Scientist: The surface this antibody Fv covers is made of helices and loops, with acidic side chains set among hydrophobic ones. It belongs to the polyketide-8 synthase acyl carrier protein from Actinomycetes.

The target sequence is: MAEITDDIRERVKKIVCDILEVEPAELTETTVYTEEFGADSLAVIEILTALEDTLDVSIDQAEAPRMVSLAGIYDVLAEA

The starting Fv is: VH: EVTLKESGPALVKPTQTLTLTCTFSGFSADTIVFRVGWIRQPPGKALEWLANITRFDFKVYNPSLKNRLTISKDTSKNQVVLTMTNMDPVDTATYYCARIRRKGIAVWGQGTMVTVSS VL: DIQMTQSPSSLSASVGDRVTITCLASEDINKFLAWYQQKPGKAPKLLIYAASNLQSGVPSRFSGSGSGTDYTLTISSLQPEDFATYYCQQERYSSLTFGGGTKVEIK

Predicted starting complex, target first:
């Protein structure tokens, strides 16, 4: 339903890179960062919570398994 | 400059509860990458991680000690607090707080020695 | 819970020697491993992160390698200031674990 603007994509990428402590160039839309950067389930929940706080949205924690890449996050946000 | 300093009692009796405070500066508890933890080291022995806390109060505990540990933070005071119940002489150690990073732990407190004896 | 087994627990070496310390993880940690140096009475000092990345300010005689479950810290030519205890630590998961340590002593 909601469109994912370039602004939202930039803000999402910044949050993910900050929490994972990686450079933006290391993270593509399809990078599975739980595999590539060793992010465990706590790191994914940290990202989810930071997105809720920063973007002022509500995300069901049941979505966490889908939020292991930027592409997955964009899908979840579009459905909210 | 990022710093952390541990404070708490130097001596605790068996069965008592230990409370340690880590006071930090040079970064905010409100930063998105806030993560502080506790590591201890018994004299002459290996390092043992105890617990971490993040900005949004996510807490991770060493599984072998989790029933005895509580970690919390007071963002207004730039403090992280560790509580460890039912202290025993085997818990005698230097206790460090540290800024926990995914790229290793580069910033440690100086450590505080806690002795558990009657 | 991931166990980290370091070997040897201690070794004796002379200045100029090549020193190798190994760390075995109980499961694949995908190079998410750090190495620390600790001198008596001091907090640990980070040497290497992500198995092979040298921390800023650490001499180039220190290097790290490995993959999967097997990792190695190498000191190519031991210096007097390198006599210390060395620890590995897995950084794959938020629940951290350290190895048992390796004490490097003067021969």
């Amino acid at each position: 339903m909601a469109e994912i603007t370039d602004d939202i994509r930039e803000r999402v990428k910044k949050i993910v890179c900050d929490i994972l402590e990686v450079e933006p160039a290391e993270l593509t839309e399809t990078t599975v960062y739980t595999e590539e950067f060793g992010a465990d389930s706590l790191a994914v929940i940290e990202i989810l919570t930071a997105l809720e706080d920063t973007l002022d949205v509500s995300i069901d924690q049941a979505e966490a398994p889908r939020m292991v890449s930027l592409a997955g996050i964009y899908d979840v946000l579009a459905e909210a | 400059e990022v710093t952390l300093k541990e404070s708490g009692p130097a001596l605790v009796k068996p069965t008592q509860t230990l409370t340690l405070t880590c006071t930090f500066s040079g970064f905010s508890a409100d930063t998105i990458v806030f993560r502080v933890g506790w590591i201890r080291q018994p004299p002459g022995k290996a390092l043992e991680w105890l617990a971490n806390i993040t900005r949004f109060d996510f807490k991770v505990y060493n599984p072998s000690l989790k029933n005895r540990l509580t970690i919390s933070k007071d963002t207004s005071k730039n403090q992280v607090v560790l509580t460890m119940t039912n202290m025993d002489p085997v818990d005698t150690a230097t206790y460090y707080c540290a800024r926990i990073r995914r790229k290793g732990i580069a910033v440690w407190g100086q450590g505080t020695m806690v002795t558990v004896s009657s | 819970d991931i166990q980290m087994t370091q070997s040897p627990s201690s070794l004796s070496a002379s200045v100029g020697d090549r020193v190798t310390i190994t760390c075995l993880a109980s499961e694949d940690i995908n190079k998410f491993l750090a190495w620390y140096q600790q001198k008596p009475g001091k907090a640990p000092k980070l040497l290497i992160y992500a198995a092979s990345n040298l921390q800023s300010g650490v001499p180039s005689r220190f290097s790290g390698s490995g993959s999967g479950t097997d990792y190695t810290l190498t000191i190519s030519s031991l210096q007097p200031e390198d006599f210390a205890t060395y620890y590995c630590q897995q950084e794959r998961y938020s629940s951290l674990t350290f190895g048992g340590g390796t004490k490097v002593e003067i021969k």

Colleague: Binder residues carry VH or VL here, all others are the target's, and numbering runs sequentially along each chain. Every structure and outcome is a computed prediction, with no experiment behind it.

Scientist: Does VL Y93F improve binding to the target?

Colleague: No, it's predicted to be roughly neutral. This CDR-L3 tyrosine only grazes target D40, and phenylalanine does the same, so the hydroxyl seems to add little. The starting Fv remains the parent, the best design so far and the one each mutation is made on.

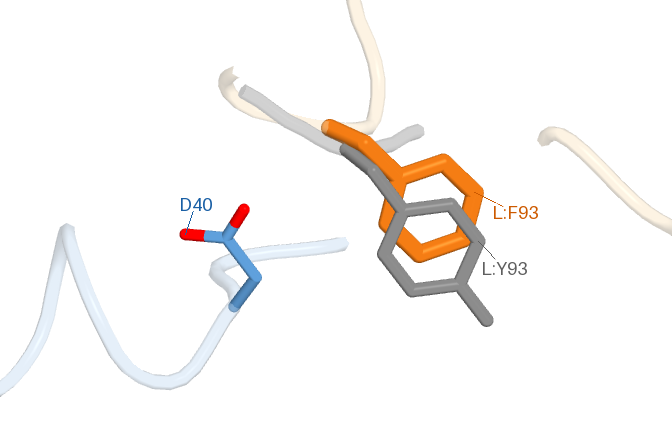
VL Y93F beside target D40, with the old side chain gray, the new one orange and target residues blue. Throughout, dashed lines are the polar contacts of just the one model drawn; some don't hold up in repeat predictions, and the text doesn't count them.

Scientist: Does VL F32L do anything to binding at all?

Colleague: Not really, it's modelled as neutral. The CDR-L1 ring rests against F37 and G38, which leucine hardly reaches. The salt bridge from VH R35 to E21 and the packing of VH T54 on E46 also go, so the contacts don't explain why the design holds up.

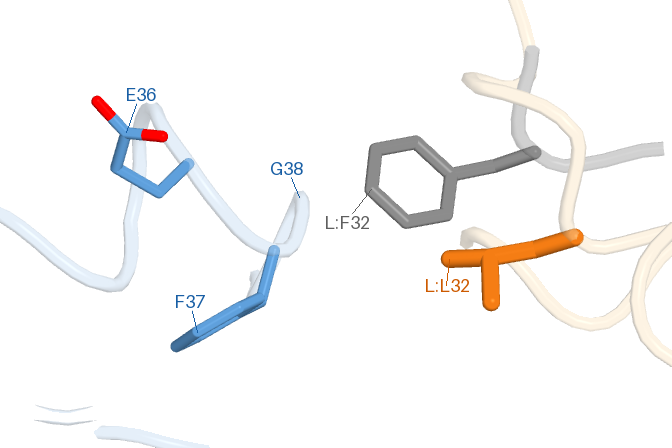
VL F32L with target E36, F37 and G38.

Scientist: Would you say VL R92H favours or disfavours binding?

Colleague: It does neither in the prediction. In CDR-L3, histidine settles against G38, which arginine only brushes, but VL F32 loses its contact there. VH K103 also swaps a hydrogen bond to the E21 backbone for a salt bridge with E23. These exchanges may cancel out.

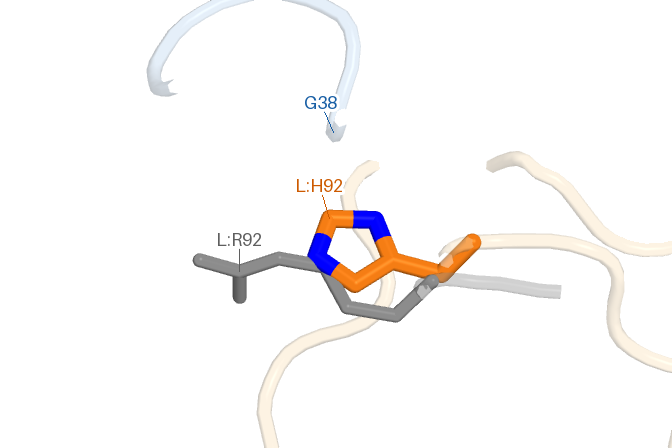
VL R92H next to target G38.

Scientist: Is binding lower or higher after VH I32D?

Colleague: Neither; computed binding is essentially the same. The CDR-H1 isoleucine lies against I19, whereas aspartate finds no lasting partner. VH R55 loses its salt bridge with D53, while VL R92 gains a hydrogen bond to the G38 backbone, which may partly compensate.

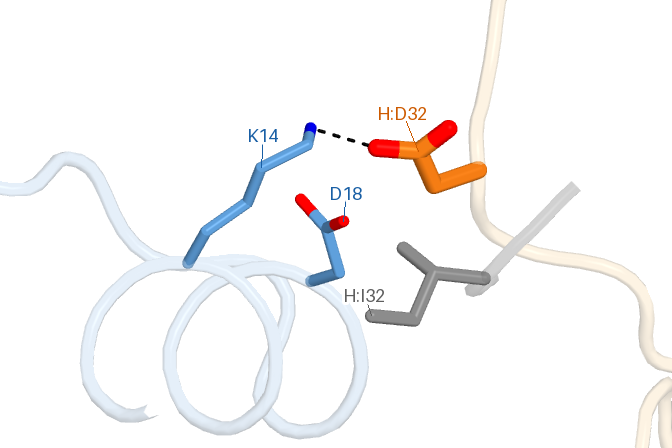
VH I32D near target K14 and D18, with the old binder laid onto the new pose.

Scientist: What does VL R92D do to affinity?

Colleague: It leaves predicted affinity alone. Aspartate puts a negative charge near D40, VH R102 loses its packing on L20, and VL F32 comes off G38. Perhaps offsetting that, VL Y93 reaches A43, and VH K103 trades its E21 backbone bond for a salt bridge with E23.

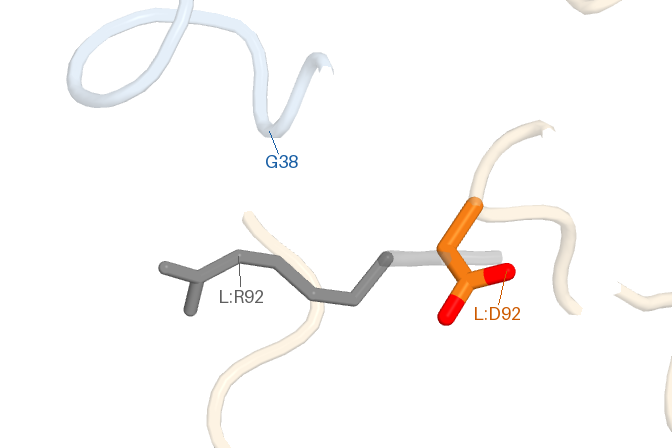
VL R92D next to target G38.

Scientist: Would the VL Y93D variant bind more weakly than the parent, or more strongly?

Colleague: Probably neither; they're predicted to be roughly equal. Aspartate makes fuller contact with D40 than tyrosine does, though two acids are poor partners. A new hydrogen bond from VL R92 to the G38 backbone may balance that.

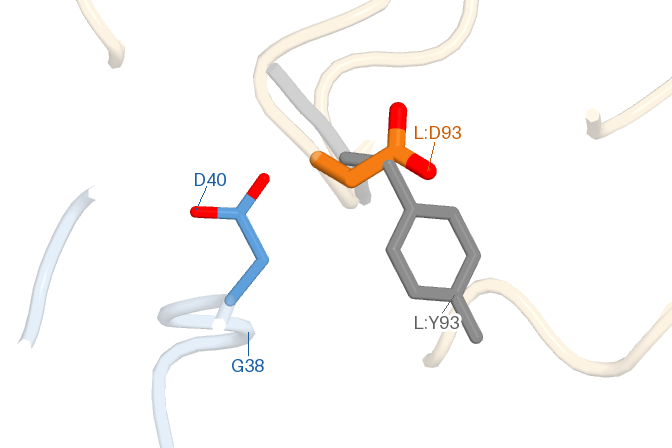
VL Y93D with target G38 and D40.

Scientist: Does VL R92Q improve binding?

Colleague: Yes, it's predicted to, and this design becomes the parent. Glutamine only skims G38 and D40, much as arginine skims G38, but neighbouring VL Y93 now nestles against I19, L42 and A43. Meanwhile VH R35 loses its salt bridge with E46, VH K103 its bond to the E21 backbone, and VL F32 its packing on G38. Glutamine may let the loop sit better. Removing the positive charge can't be the whole reason, since histidine and aspartate bring no gain.

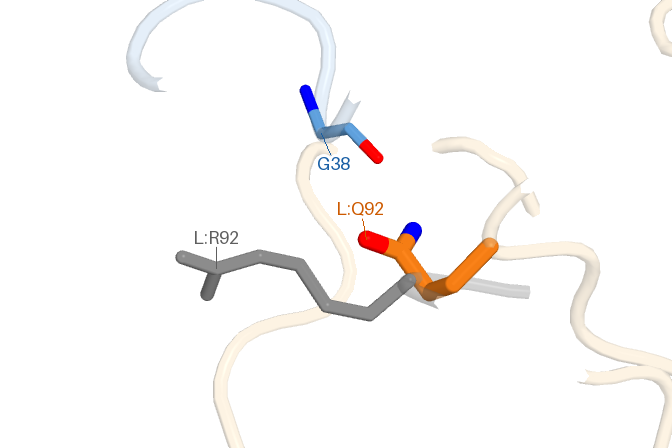
VL R92Q next to target G38.

Scientist: On that parent, does VH F58I affect binding at all?

Colleague: Not really, the prediction is neutral. This CDR-H2 phenylalanine spans L42, I45, E46 and T49 along a target helix, and isoleucine keeps only E46. The contacts don't show why so much packing can be spared.

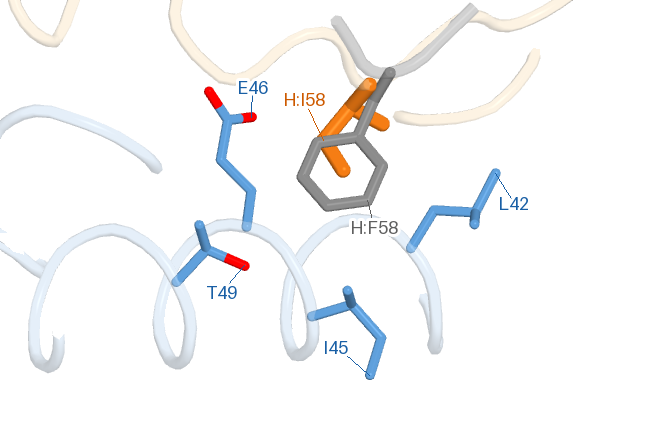
VH F58I against target L42, I45, E46 and T49.

Scientist: Does VH T54Y favour or disfavour binding?

Colleague: It favours predicted binding, and joins VL R92Q in the parent. In CDR-H2, threonine touches and hydrogen-bonds to E46. Tyrosine gives up that bond but covers both L42 and E46, plausibly because its ring reaches farther. VH R35 regains the E46 salt bridge and bonds to the I19 backbone, and VH K103 recovers its E21 bond, although VL Y93 leaves I19, L42 and A43.

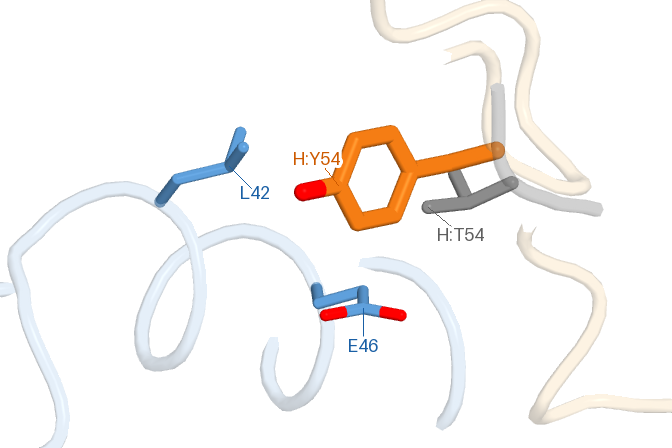
VH T54Y against target L42 and E46.

Scientist: Is binding lower or higher after VH Y54S?

Colleague: Lower, as modelled, so tyrosine stays. Serine loses L42 and scarcely meets E46, which suggests that bulk matters here. The backbone bonds from VH R35 to I19 and VH K103 to E21 disappear, as does VH R102's contact with L20. New contacts from VH I32 to D18 and A50, and from VH K103 to E23, apparently don't make up for it.

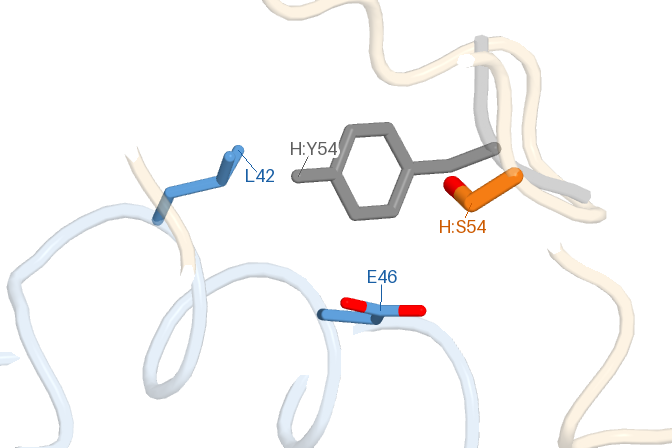
VH Y54S with target L42 and E46.

Scientist: What does VH R102Y do to affinity?

Colleague: It sharply reduces predicted affinity, so the parent keeps arginine. That CDR-H3 residue lies against L20 and E21, bonds to E21 through its own backbone, and hydrogen-bonds to the F37 backbone. The tyrosine design can't be placed reliably on the target, so its contacts are unknown. A rigid ring probably can't match arginine's flexible reach and hydrogen-bond donors.

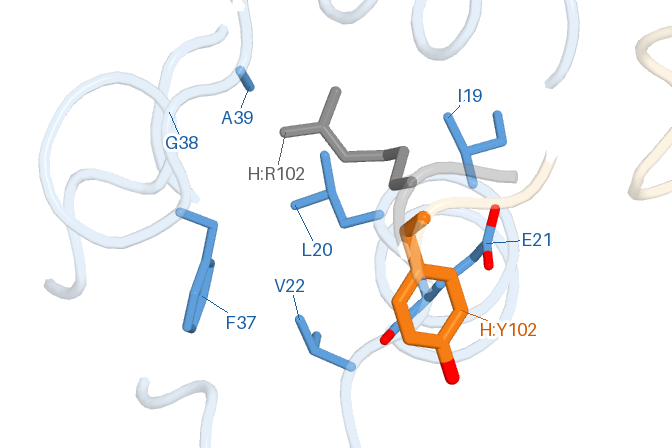
VH R102Y laid onto the parent's pose, with target I19, L20, E21, V22, F37, G38 and A39.

Scientist: Would VL S94V bind more weakly than the parent, or more strongly?

Colleague: More weakly, the prediction suggests, so serine stays. This CDR-L3 serine bonds to D40 through both its backbone and its hydroxyl, and touches L42. Valine keeps the backbone bond and the L42 contact, which points to the missing hydroxyl as the cost.

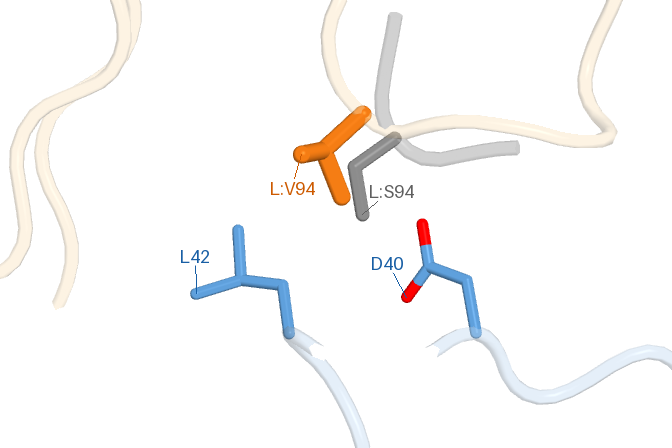
VL S94V with target D40 and L42.

Scientist: Does VH V33N improve binding?

Colleague: Yes, computed binding improves, and the mutation is carried forward with VL R92Q and VH T54Y. In CDR-H1, valine leans on D18 and I19, while asparagine hydrogen-bonds to the D18 backbone. Next door, VH I32 adds packing on D18 and A50, though VH R55 loses its salt bridge with D53. The amide may anchor the loop by satisfying an exposed backbone group.

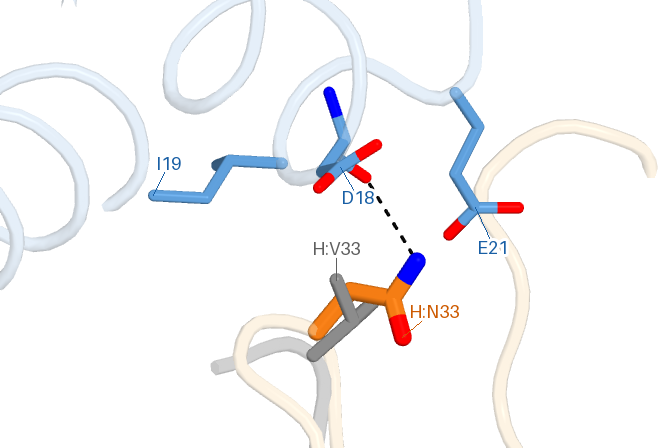
VH V33N with target D18, I19 and E21.

Scientist: Does VL S94R do anything to binding?

Colleague: Yes, it's predicted to weaken it greatly, and the parent stands. Serine's hydrogen bonds to D40 and its L42 contact all vanish, leaving arginine just brushing D40. VH I32 also loses I19. The charge looks suitable, but the site probably lacks room for so long a side chain.

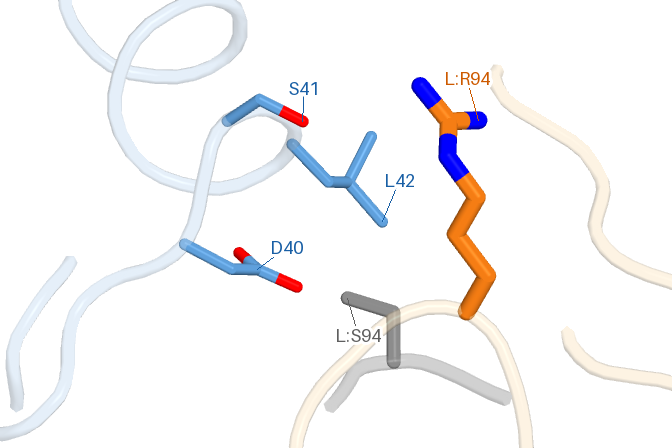
VL S94R with target D40, S41 and L42.

Scientist: In the current parent, does VL Y93F favour or disfavour binding?

Colleague: It does neither in the model. Tyrosine now sits against D40, and phenylalanine makes only glancing contact. The hydroxyl appears dispensable in this background too.

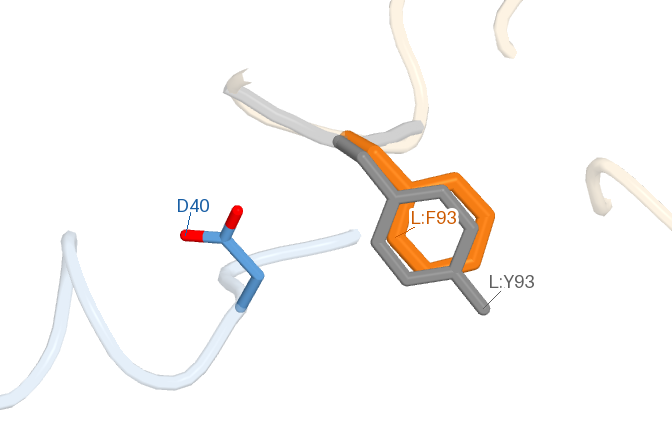
VL Y93F beside target D40.

Scientist: Is binding lower or higher after VH K103R?

Colleague: Neither; it's expected to be essentially the same, so lysine stays. Both residues bond from CDR-H3 to the E21 backbone, and arginine adds a salt bridge with E26. Such pairs often contribute little when exposed to water, which may apply here.

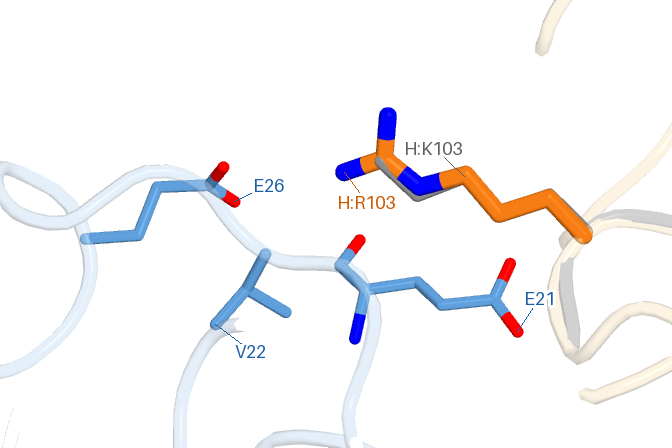
VH K103R with target E21, V22 and E26.

Scientist: What does VL F32Y do to affinity?

Colleague: It leaves computed affinity about where it is, and isn't kept. The ring still rests on F37 and G38, and tyrosine adds hydrogen bonds to the E36 and F37 backbones. Those may simply replace bonds to water.

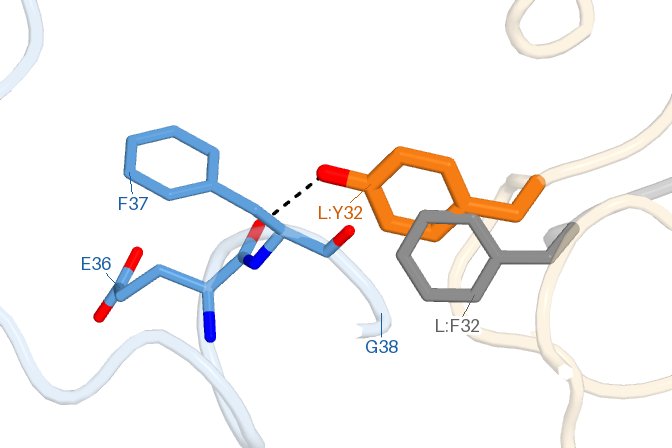
VL F32Y with target E36, F37 and G38.

Scientist: Would VH V60D bind more weakly than the parent, or more strongly?

Colleague: More weakly, by the prediction. This CDR-H2 valine lies just within reach of L42. Aspartate presses closer, and VL F32 gains contact with E36, but placing a charge against leucine on an already acidic surface is probably costly.

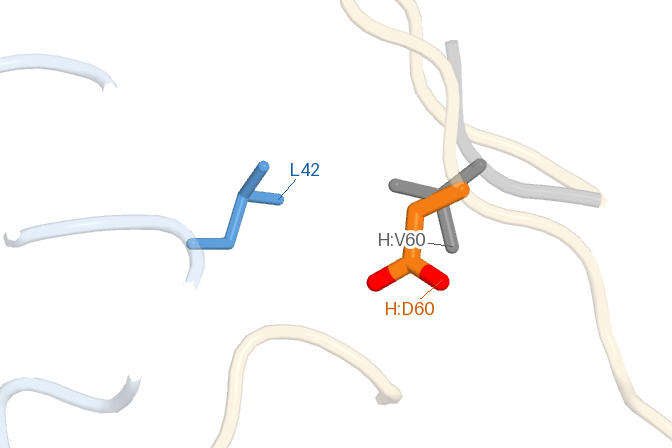
VH V60D beside target L42.

Scientist: Which design comes out best overall?

Colleague: The one carrying VH V33N/T54Y and VL R92Q. Its predicted binding is far better than the starting Fv's, and its interface is modelled with confidence.

Its sequence is: VH: EVTLKESGPALVKPTQTLTLTCTFSGFSADTINFRVGWIRQPPGKALEWLANIYRFDFKVYNPSLKNRLTISKDTSKNQVVLTMTNMDPVDTATYYCARIRRKGIAVWGQGTMVTVSS VL: DIQMTQSPSSLSASVGDRVTITCLASEDINKFLAWYQQKPGKAPKLLIYAASNLQSGVPSRFSGSGSGTDYTLTISSLQPEDFATYYCQQEQYSSLTFGGGTKVEIK

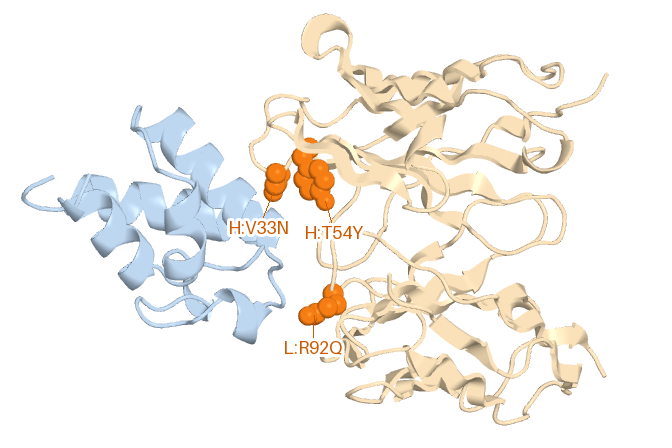
The whole final complex, with the target pale blue, the binder pale orange, and the side chains of VH N33, VH Y54 and VL Q92 as orange spheres.

Scientist: So what does this target want from a binder?

Colleague: The predictions favour positive charge and hydrogen-bond donors around target E21. VH R35 and VH R101 form salt bridges with it, and arginine at VH 102 links that loop to the backbone of F37 and G38. They also favour asparagine at VH 33 for the D18 backbone, a small hydroxyl-bearing serine at VL 94 for D40, and glutamine at VL 92, whose benefit seems indirect.

Along the helix from L42 to D53, they favour a large aromatic side chain, tyrosine, at VH 54. VH F56 and VH F58 cover more of that helix, though isoleucine is tolerated at VH 58. VL 32 and VL 93 are forgiving too.

They argue against tyrosine at VH 102, valine or arginine at VL 94, a small residue at VH 54, and aspartate at VH 60. Extra polar contacts alone, as at VH 103 or VL 32, don't ensure better predicted binding.